The target is an acyl carrier protein from an unclassified Streptomyces, possibly one domain of a larger chain. The site spans short helices and neighboring loops, mixing nonpolar side chains with acidic ones and exposed backbone.

Target sequence: MTDLDRSTLLDQLLRYVREELATGVPSDLITADSQLLELGVLDSVRTARLLAHIRTTYGVRVPPVHMTGEHFRTPATITDLILRLGSQTASL

The binder is a nanobody, numbered sequentially along its chain rather than by an antibody scheme.

Starting design: QVQLQESGGGLVQAGGSLRLSCAASGSFTNILSRGWYRQAPGKQRELVAAITRGDKLLYANSVKGRFTISRDNAANTVYLQMNSLKPEDTAVYYCNVRRALGPLSYIDYWGQGTQVTVSS

Here is the predicted structure of the unmutated complex.
């Protein structure tokens, strides 16, 4: 169930990242293009939490083949991945 | 392994300057970032400044225009020039190196910290 447009999804994701994952990183440094691994926002545990959030909130399951540094580099690239995977499920 | 040694902390009056240095030794492959964090009493350790992949520079809003991060690759050293210091900059400052272990994982290396105290 991913009827959200890109801008709304990105805003929701940014809020989640700032509030739940980004301990010790000022919120103003977390933007759509912020390097999440370099900032320490994502690690193995926090990525698992993010994946669970994506599944429960948006109904999107990220296959392991897509769990790459490229796809999870920034909030924008994660947003694009969620939208792509939600569209692929609909178009069997 | 990476080992980090900070120096340059101390006591300074408000408006003054300090330059912190962080000498690093050990393996330097797959570096995601190098930077400085600080922790004041009763607060969480927070990012102050970093140099990330692609030589992107990041600064906390509270230090922009006053602090400058730089590095000397030949000496494996990272610097933090701190100008126009304020009492609220008082904290223990930690050098950090973040090294990738895999596509979505990393390890942090920390120095032991150096105290910076800014008197009013």
């Amino acid at each position: 169930m991913t009827d959200l447009d890109r801008s709304t999804l990105l805003d929701q994701l940014l809020r989640y990242v700032r509030e739940e994952l980004a301990t010790g990183v000022p919120s103003d440094l977390i933007t759509a293009d912020s390097q999440l691994l370099e900032l320490g926002v994502l690690d193995s545990v926090r990525t698992a939490r993010l994946l669970a959030h994506i599944r429960t909130t948006y109904g999107v399951r990220v296959p392991p083949v897509h769990m790459t540094g490229e796809h999870f580099r920034t909030p924008a690239t994660i947003t694009d991945l969620i939208l792509r995977l939600g569209s692929q499920t609909a178009s069997l | 392994q990476v080992q980090l040694q900070e120096s340059g902390g101390g006591l300074v009056q408000a408006g003054g300057s300090l330059r912190l240095s962080c000498a690093a030794s050990g393996s330097f492959t797959n570096i995601l970032s190098r930077g400085w964090y600080r922790q004041a009493p009763g607060k969480q350790r927070e990012l102050v400044a970093a140099i990330t992949r692609g030589d992107k520079l990041l600064y906390a809003n509270s230090v922009k225009g006053r602090f400058t991060i730089s590095r000397d690759n030949a000496a494996n050293t990272v610097y933090l020039q701190m100008n126009s210091l304020k009492p609220e900059d008082t904290a223990v400052y930690y050098c950090n190196v973040r090294r990738a272990l895999g596509p979505l994982s990393y390890i942090d290396y920390w120095g032991q910290g150096t105290q910076v105290t800014v008197s009013s």

Every structure and every change in binding described here is a computational prediction, not an observation. Each mutant is built on and compared with the baseline, the best design so far. Mutated positions always belong to the binder.

What happens with S to H at position 33, in CDR1, together with L to R at position 104, in CDR3?

Result: Predicted binding is far weaker. In the baseline, S33 hydrogen-bonds to the backbone of target E38, while L104 rests against target M67, T68 and F72 and makes a backbone hydrogen bond with target S44. The mutant cannot be placed reliably. A charge may suit that largely nonpolar patch poorly, but either mutation could be responsible.

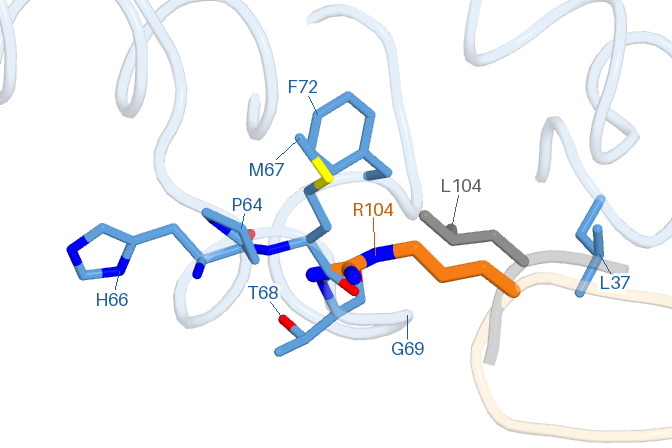
L to R at position 104, overlaid on the baseline pose near target M67, T68 and F72, with the old side chain gray, the new one orange and target residues blue. Throughout, dashed lines are the polar contacts of just the one model drawn; the discussion ignores those that don't recur across predictions.

How does L to F at position 104 fare on its own?

Result: The modelled interaction gets stronger. F104 keeps the leucine's contacts and also reaches target T47, so the broad ring probably fills this patch more completely. The gain comes despite lost hydrogen bonds from binder S33 and L47. F104 joins the baseline.

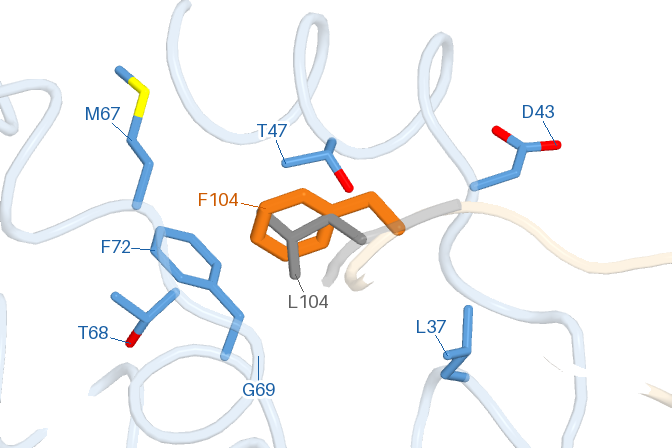
L to F at position 104, with target T47, M67, T68 and F72.

What about Y to W at position 59, in CDR2, with P to S at position 103, in CDR3?

Result: Predicted affinity falls. Before and after, position 59 only grazes target L29, and position 103 only grazes target L37 and G69. The contacts do not explain the loss, and the baseline stays.

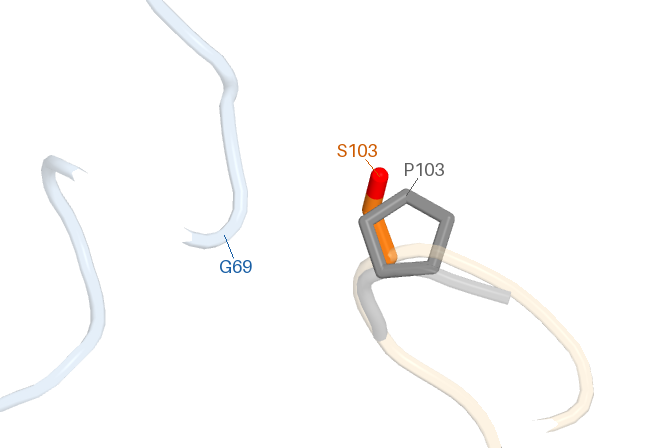
P to S at position 103, beside target G69.

Suppose we pair L to G at position 32, in CDR1, with F to I at position 104?

Result: The pair is predicted to weaken binding greatly. L32 lies against target L37 and E38, whereas glycine, having no side chain, hardly reaches E38. I104 picks up target L37 but loses target T47 and the backbone bond to S44. Both mutations remove nonpolar surface, and their shares of the loss cannot be separated.

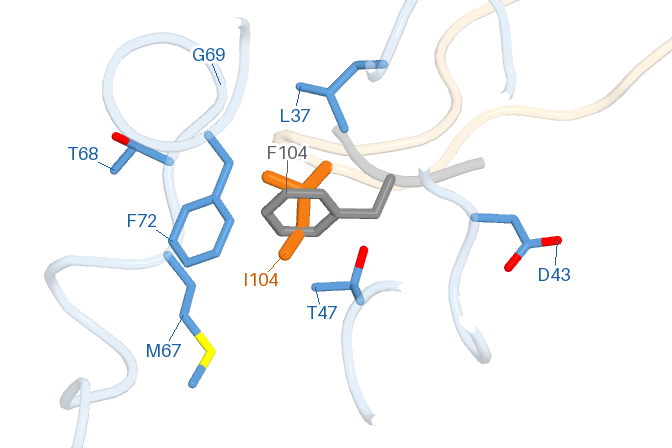
F to I at position 104, with target L37, T47, M67 and F72.

What follows from S to Y at position 105 and Y to T at position 106, both in CDR3?

Result: Predicted binding is about the same. Y106 rests on target L37 and G40 and hydrogen-bonds to the G40 backbone, while the shorter threonine only brushes the surface. At 105, a marginal serine becomes a tyrosine that leans on target S44. Gain and loss may cancel, and neither mutation is kept.

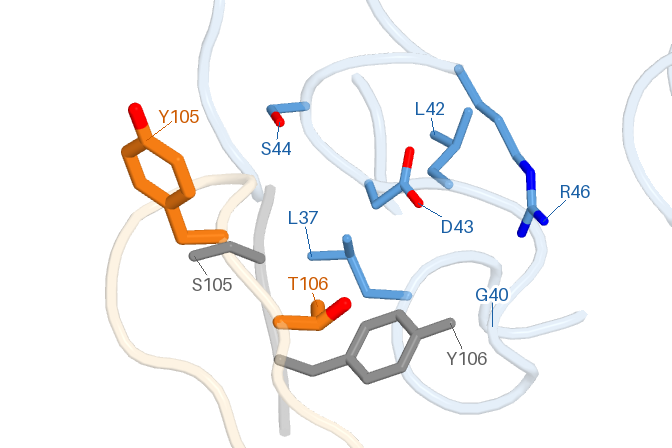
S to Y at position 105 and Y to T at position 106, near target L37, G40, D43 and S44.

Does L to I at position 58, in CDR2, make a difference?

Result: Predicted affinity holds steady. Both side chains sit against target L39, which suggests that this nonpolar contact tolerates a change in branching. The baseline keeps leucine.

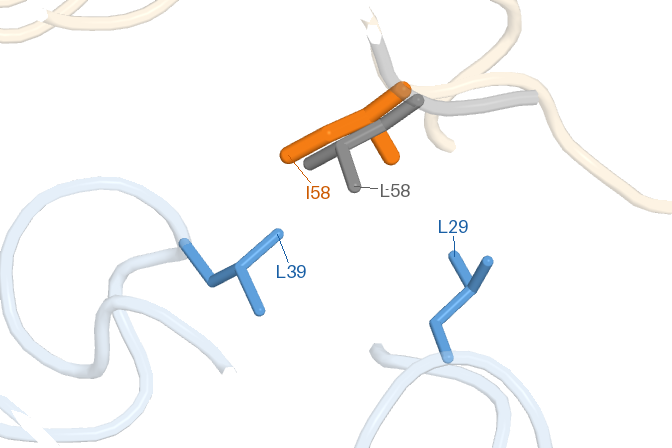
L to I at position 58, with target L29 and L39.

And P to D at position 103?

Result: The modelled interaction is essentially unchanged. Proline has little contact with the target, whereas aspartate presses against target G69 and hydrogen-bonds to its backbone. The new bond may only repay the cost of pulling a charged group out of water. Proline stays.

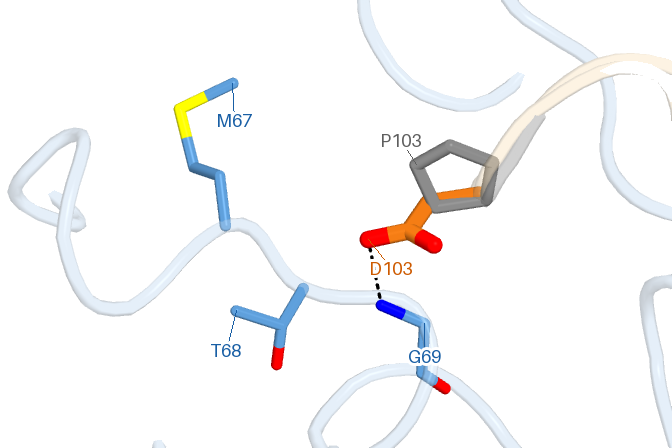
P to D at position 103, with target M67, T68 and G69.

What does R to A at position 53, in CDR2, do?

Result: This mutation is computed to be unfavorable. R53 forms a salt bridge with target E38, and its backbone hydrogen-bonds to target Q35. Alanine holds no lasting contact at all. The arginine probably both pairs with the acid and steadies its loop against the target.

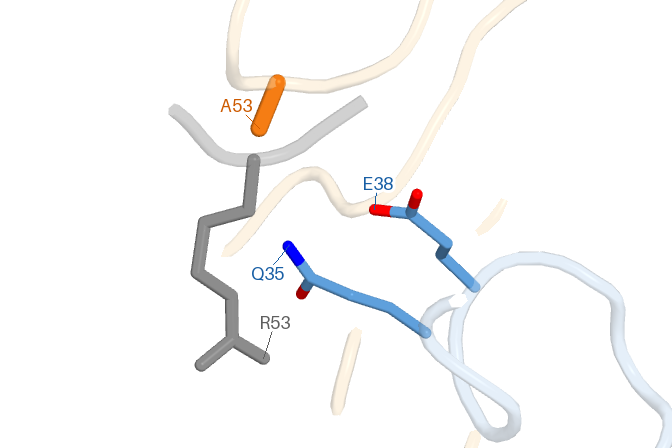
R to A at position 53, with target Q35 and E38.

Now take F to N at position 104. What would you expect?

Result: Predicted affinity falls sharply. F104 covers target T47, M67, T68 and F72, but with asparagine no dependable pose emerges. Since this is a single mutation, it suggests that a small polar amide cannot replace the ring's nonpolar packing.

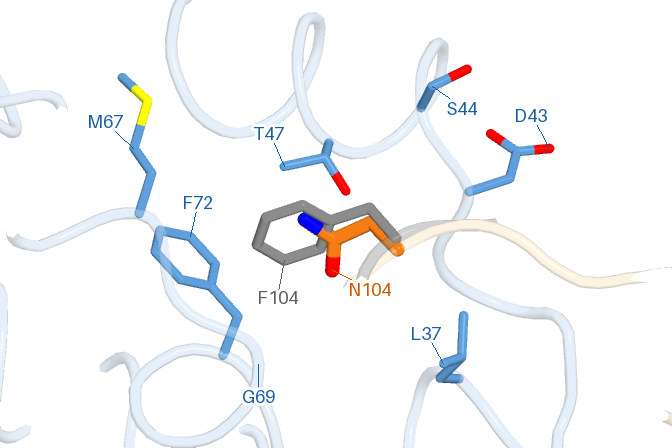
F to N at position 104, overlaid on the baseline pose near target T47, M67 and F72.

How does the interface respond to L to R at position 32?

Result: The modelled interaction gets weaker. Like leucine, arginine lies against target L37 and E38, but it forms no salt bridge with the acid. Elsewhere, binder Y106 loses target L37, and binder R53 comes close to the positively charged target R73. The mutation may therefore add a charge without a partner while disturbing its neighbors.

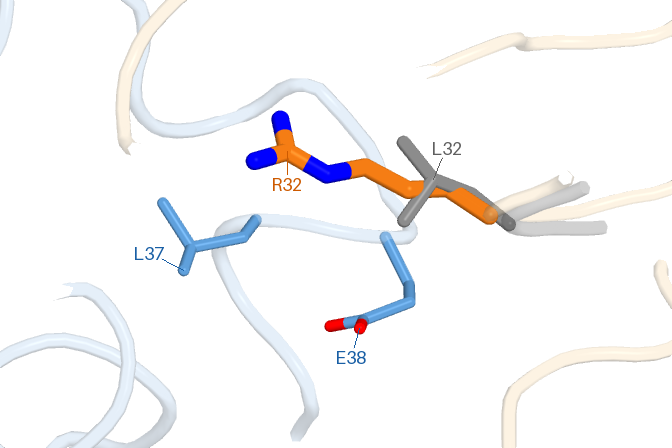
L to R at position 32, with target L37 and E38.

What if we combine S to T at position 33 with F to L at position 104?

Result: Predicted binding is weaker. T33 rests on target E38, which serine only skims in this baseline. L104 retains just target F72, losing the rest of the patch and the backbone bond to S44, and binder T52 and R53 lose their hydrogen bonds to target Q35. The loss fits the earlier preference for F over L, though T33 may contribute.

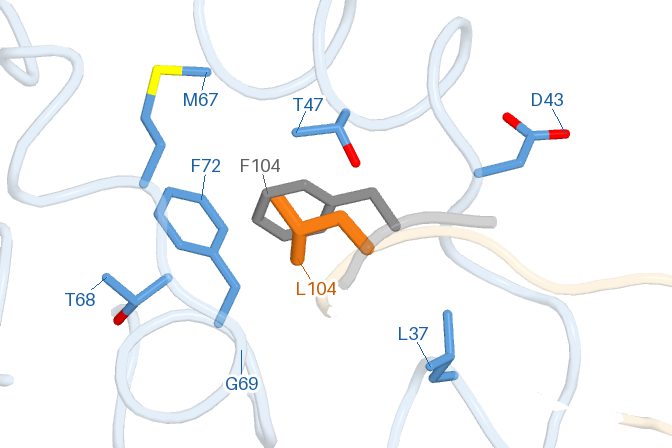
F to L at position 104, with target T47, M67, T68 and F72.

Where does R to L at position 53 lead?

Result: It is computed to be strongly unfavorable. Leucine touches target E38, but the salt bridge and the backbone bond to target Q35 are gone. As with alanine, the likely problem is the missing positive partner for the acid. The contacts do not show why leucine costs more.

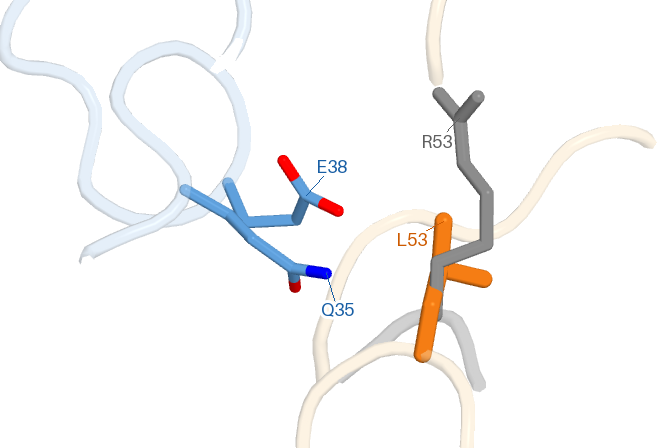
R to L at position 53, with target Q35 and E38.

Consider T to L at position 52 with Y to L at position 59, both in CDR2. Which way does the prediction move?

Result: Predicted affinity rises. T52 hydrogen-bonds to target Q35 and touches E38; leucine gives up the bond and packs against both, plausibly along their carbon stems. Position 59 stays at the margin, near target D28 and L29. Binder S33 and L47 also regain their hydrogen bonds to the backbone of target E38 and G24, respectively. Neither mutation can be credited alone, and both enter the baseline.

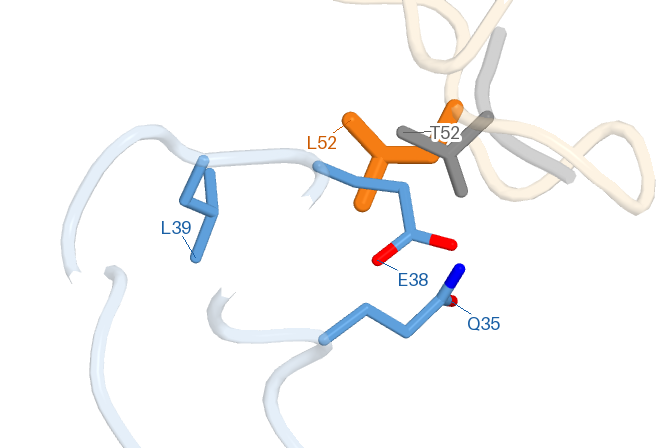
T to L at position 52, with target Q35, E38 and L39.

What comes of S to T at position 33 with K to R at position 56, in CDR2?

Result: Predicted binding shows no real change. T33 trades serine's hydrogen bond for packing on target E38. K56 is only loosely near target D33 and Q35, whereas R56 forms a salt bridge with E38. However, binder L52 and R53 lose their contacts with target Q35, which may offset the new bridge. The baseline stands.

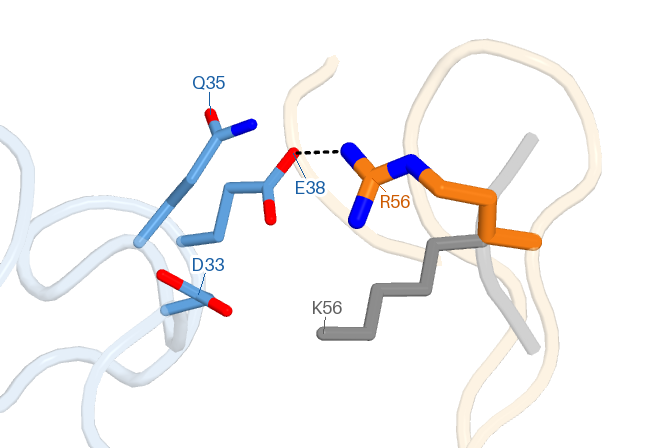
K to R at position 56, with target D33, Q35 and E38.

How about L to Y at position 52?

Result: The modelled interaction gets much weaker. Tyrosine keeps target E38 but exchanges Q35 for L39, and the hydrogen bonds from binder S33 and L47 disappear again. The ring is probably too bulky for this spot and shifts the surrounding interface.

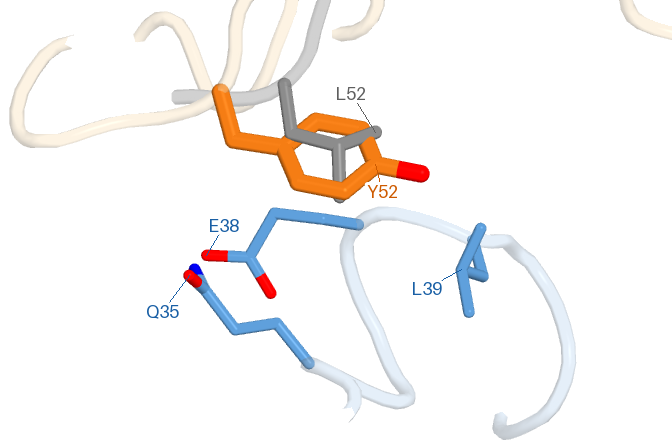
L to Y at position 52, with target Q35, E38 and L39.

Does F to I at position 28, in CDR1, matter?

Result: Predicted affinity stays about level. Neither side chain makes a persistent contact with the target, so there is little at the interface to gain or lose. Phenylalanine remains.

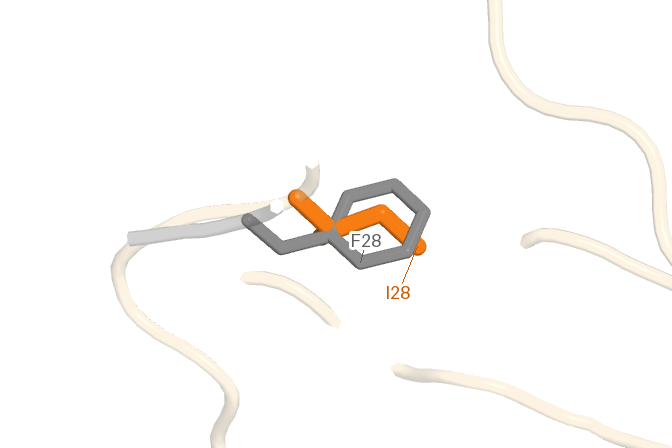
F to I at position 28, with no target residue close enough to be drawn.

What is the effect of Y to F at position 106?

Result: The mutation is predicted to strengthen binding. The ring stays against target G40 and D43 but loses its contact with target L37 and the hydrogen bond to the G40 backbone. These losses do not explain the gain. Possibly burying the hydroxyl costs more than its bond returns. F106 becomes part of the baseline.

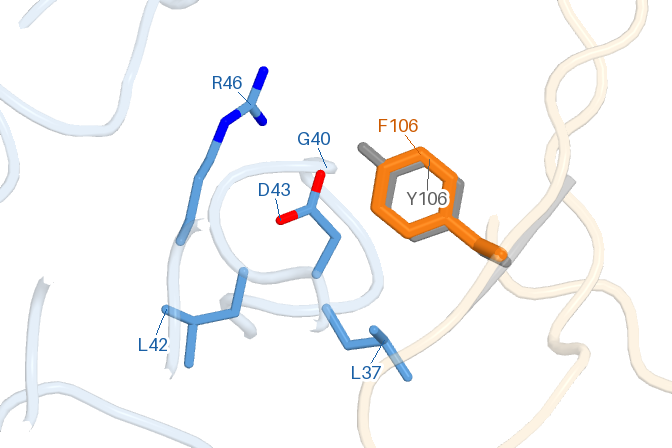
Y to F at position 106, with target L37, G40 and D43.

And what of F to V at position 104?

Result: Predicted binding is much weaker. Valine keeps the backbone bond with target S44 and still touches T47 and F72, but it loses target M67, T68 and G69. Nonpolar character alone seems insufficient here without the size to span the patch.

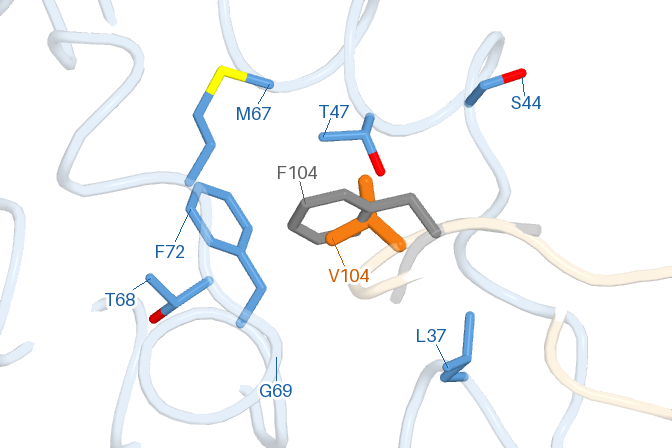
F to V at position 104, with target S44, T47, M67, T68, G69 and F72.

The best design overall carries four mutations: T to L at position 52, Y to L at position 59, L to F at position 104 and Y to F at position 106. Its predicted binding is far stronger than the starting design's, and its interface is modelled with confidence.

Final design: QVQLQESGGGLVQAGGSLRLSCAASGSFTNILSRGWYRQAPGKQRELVAAILRGDKLLLANSVKGRFTISRDNAANTVYLQMNSLKPEDTAVYYCNVRRALGPFSFIDYWGQGTQVTVSS

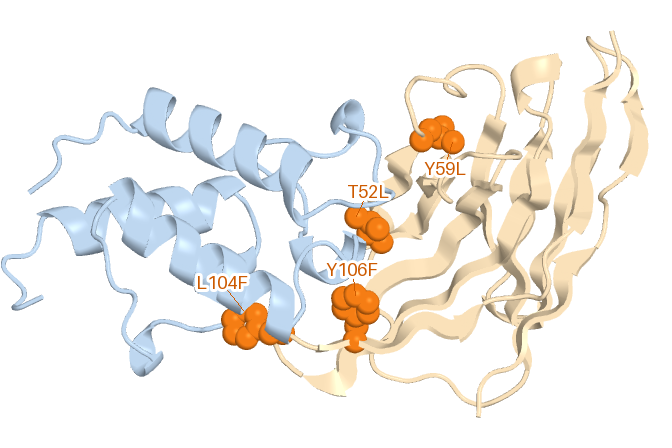
The final complex, with the target pale blue, the binder pale orange and the side chains that differ from the start as orange spheres.

So what does this target want from a binder? The predictions favor a large aromatic side chain at binder position 104, spanning target T47, M67, T68, G69 and F72 while its backbone pairs with target S44. They also favor arginine at 53, forming a salt bridge with target E38. Around these anchors they favor nonpolar packing: leucine at 32 against target L37 and E38, leucine at 52 against target Q35 and E38 (a gain seen only together with leucine at 59), leucine or isoleucine at 58 against target L39, and phenylalanine at 106 over target G40 and D43. Binder S33, L47, N61 and R98 complete the modelled interface with hydrogen bonds, mostly to the target's backbone.

The predictions argue against small or polar side chains at 104, alanine or leucine at 53, tyrosine at 52 and arginine at 32. The mutants that add a hydrogen bond at 103 or a salt bridge at 56 bring no net predicted gain, so a new polar contact has to be weighed against what it costs.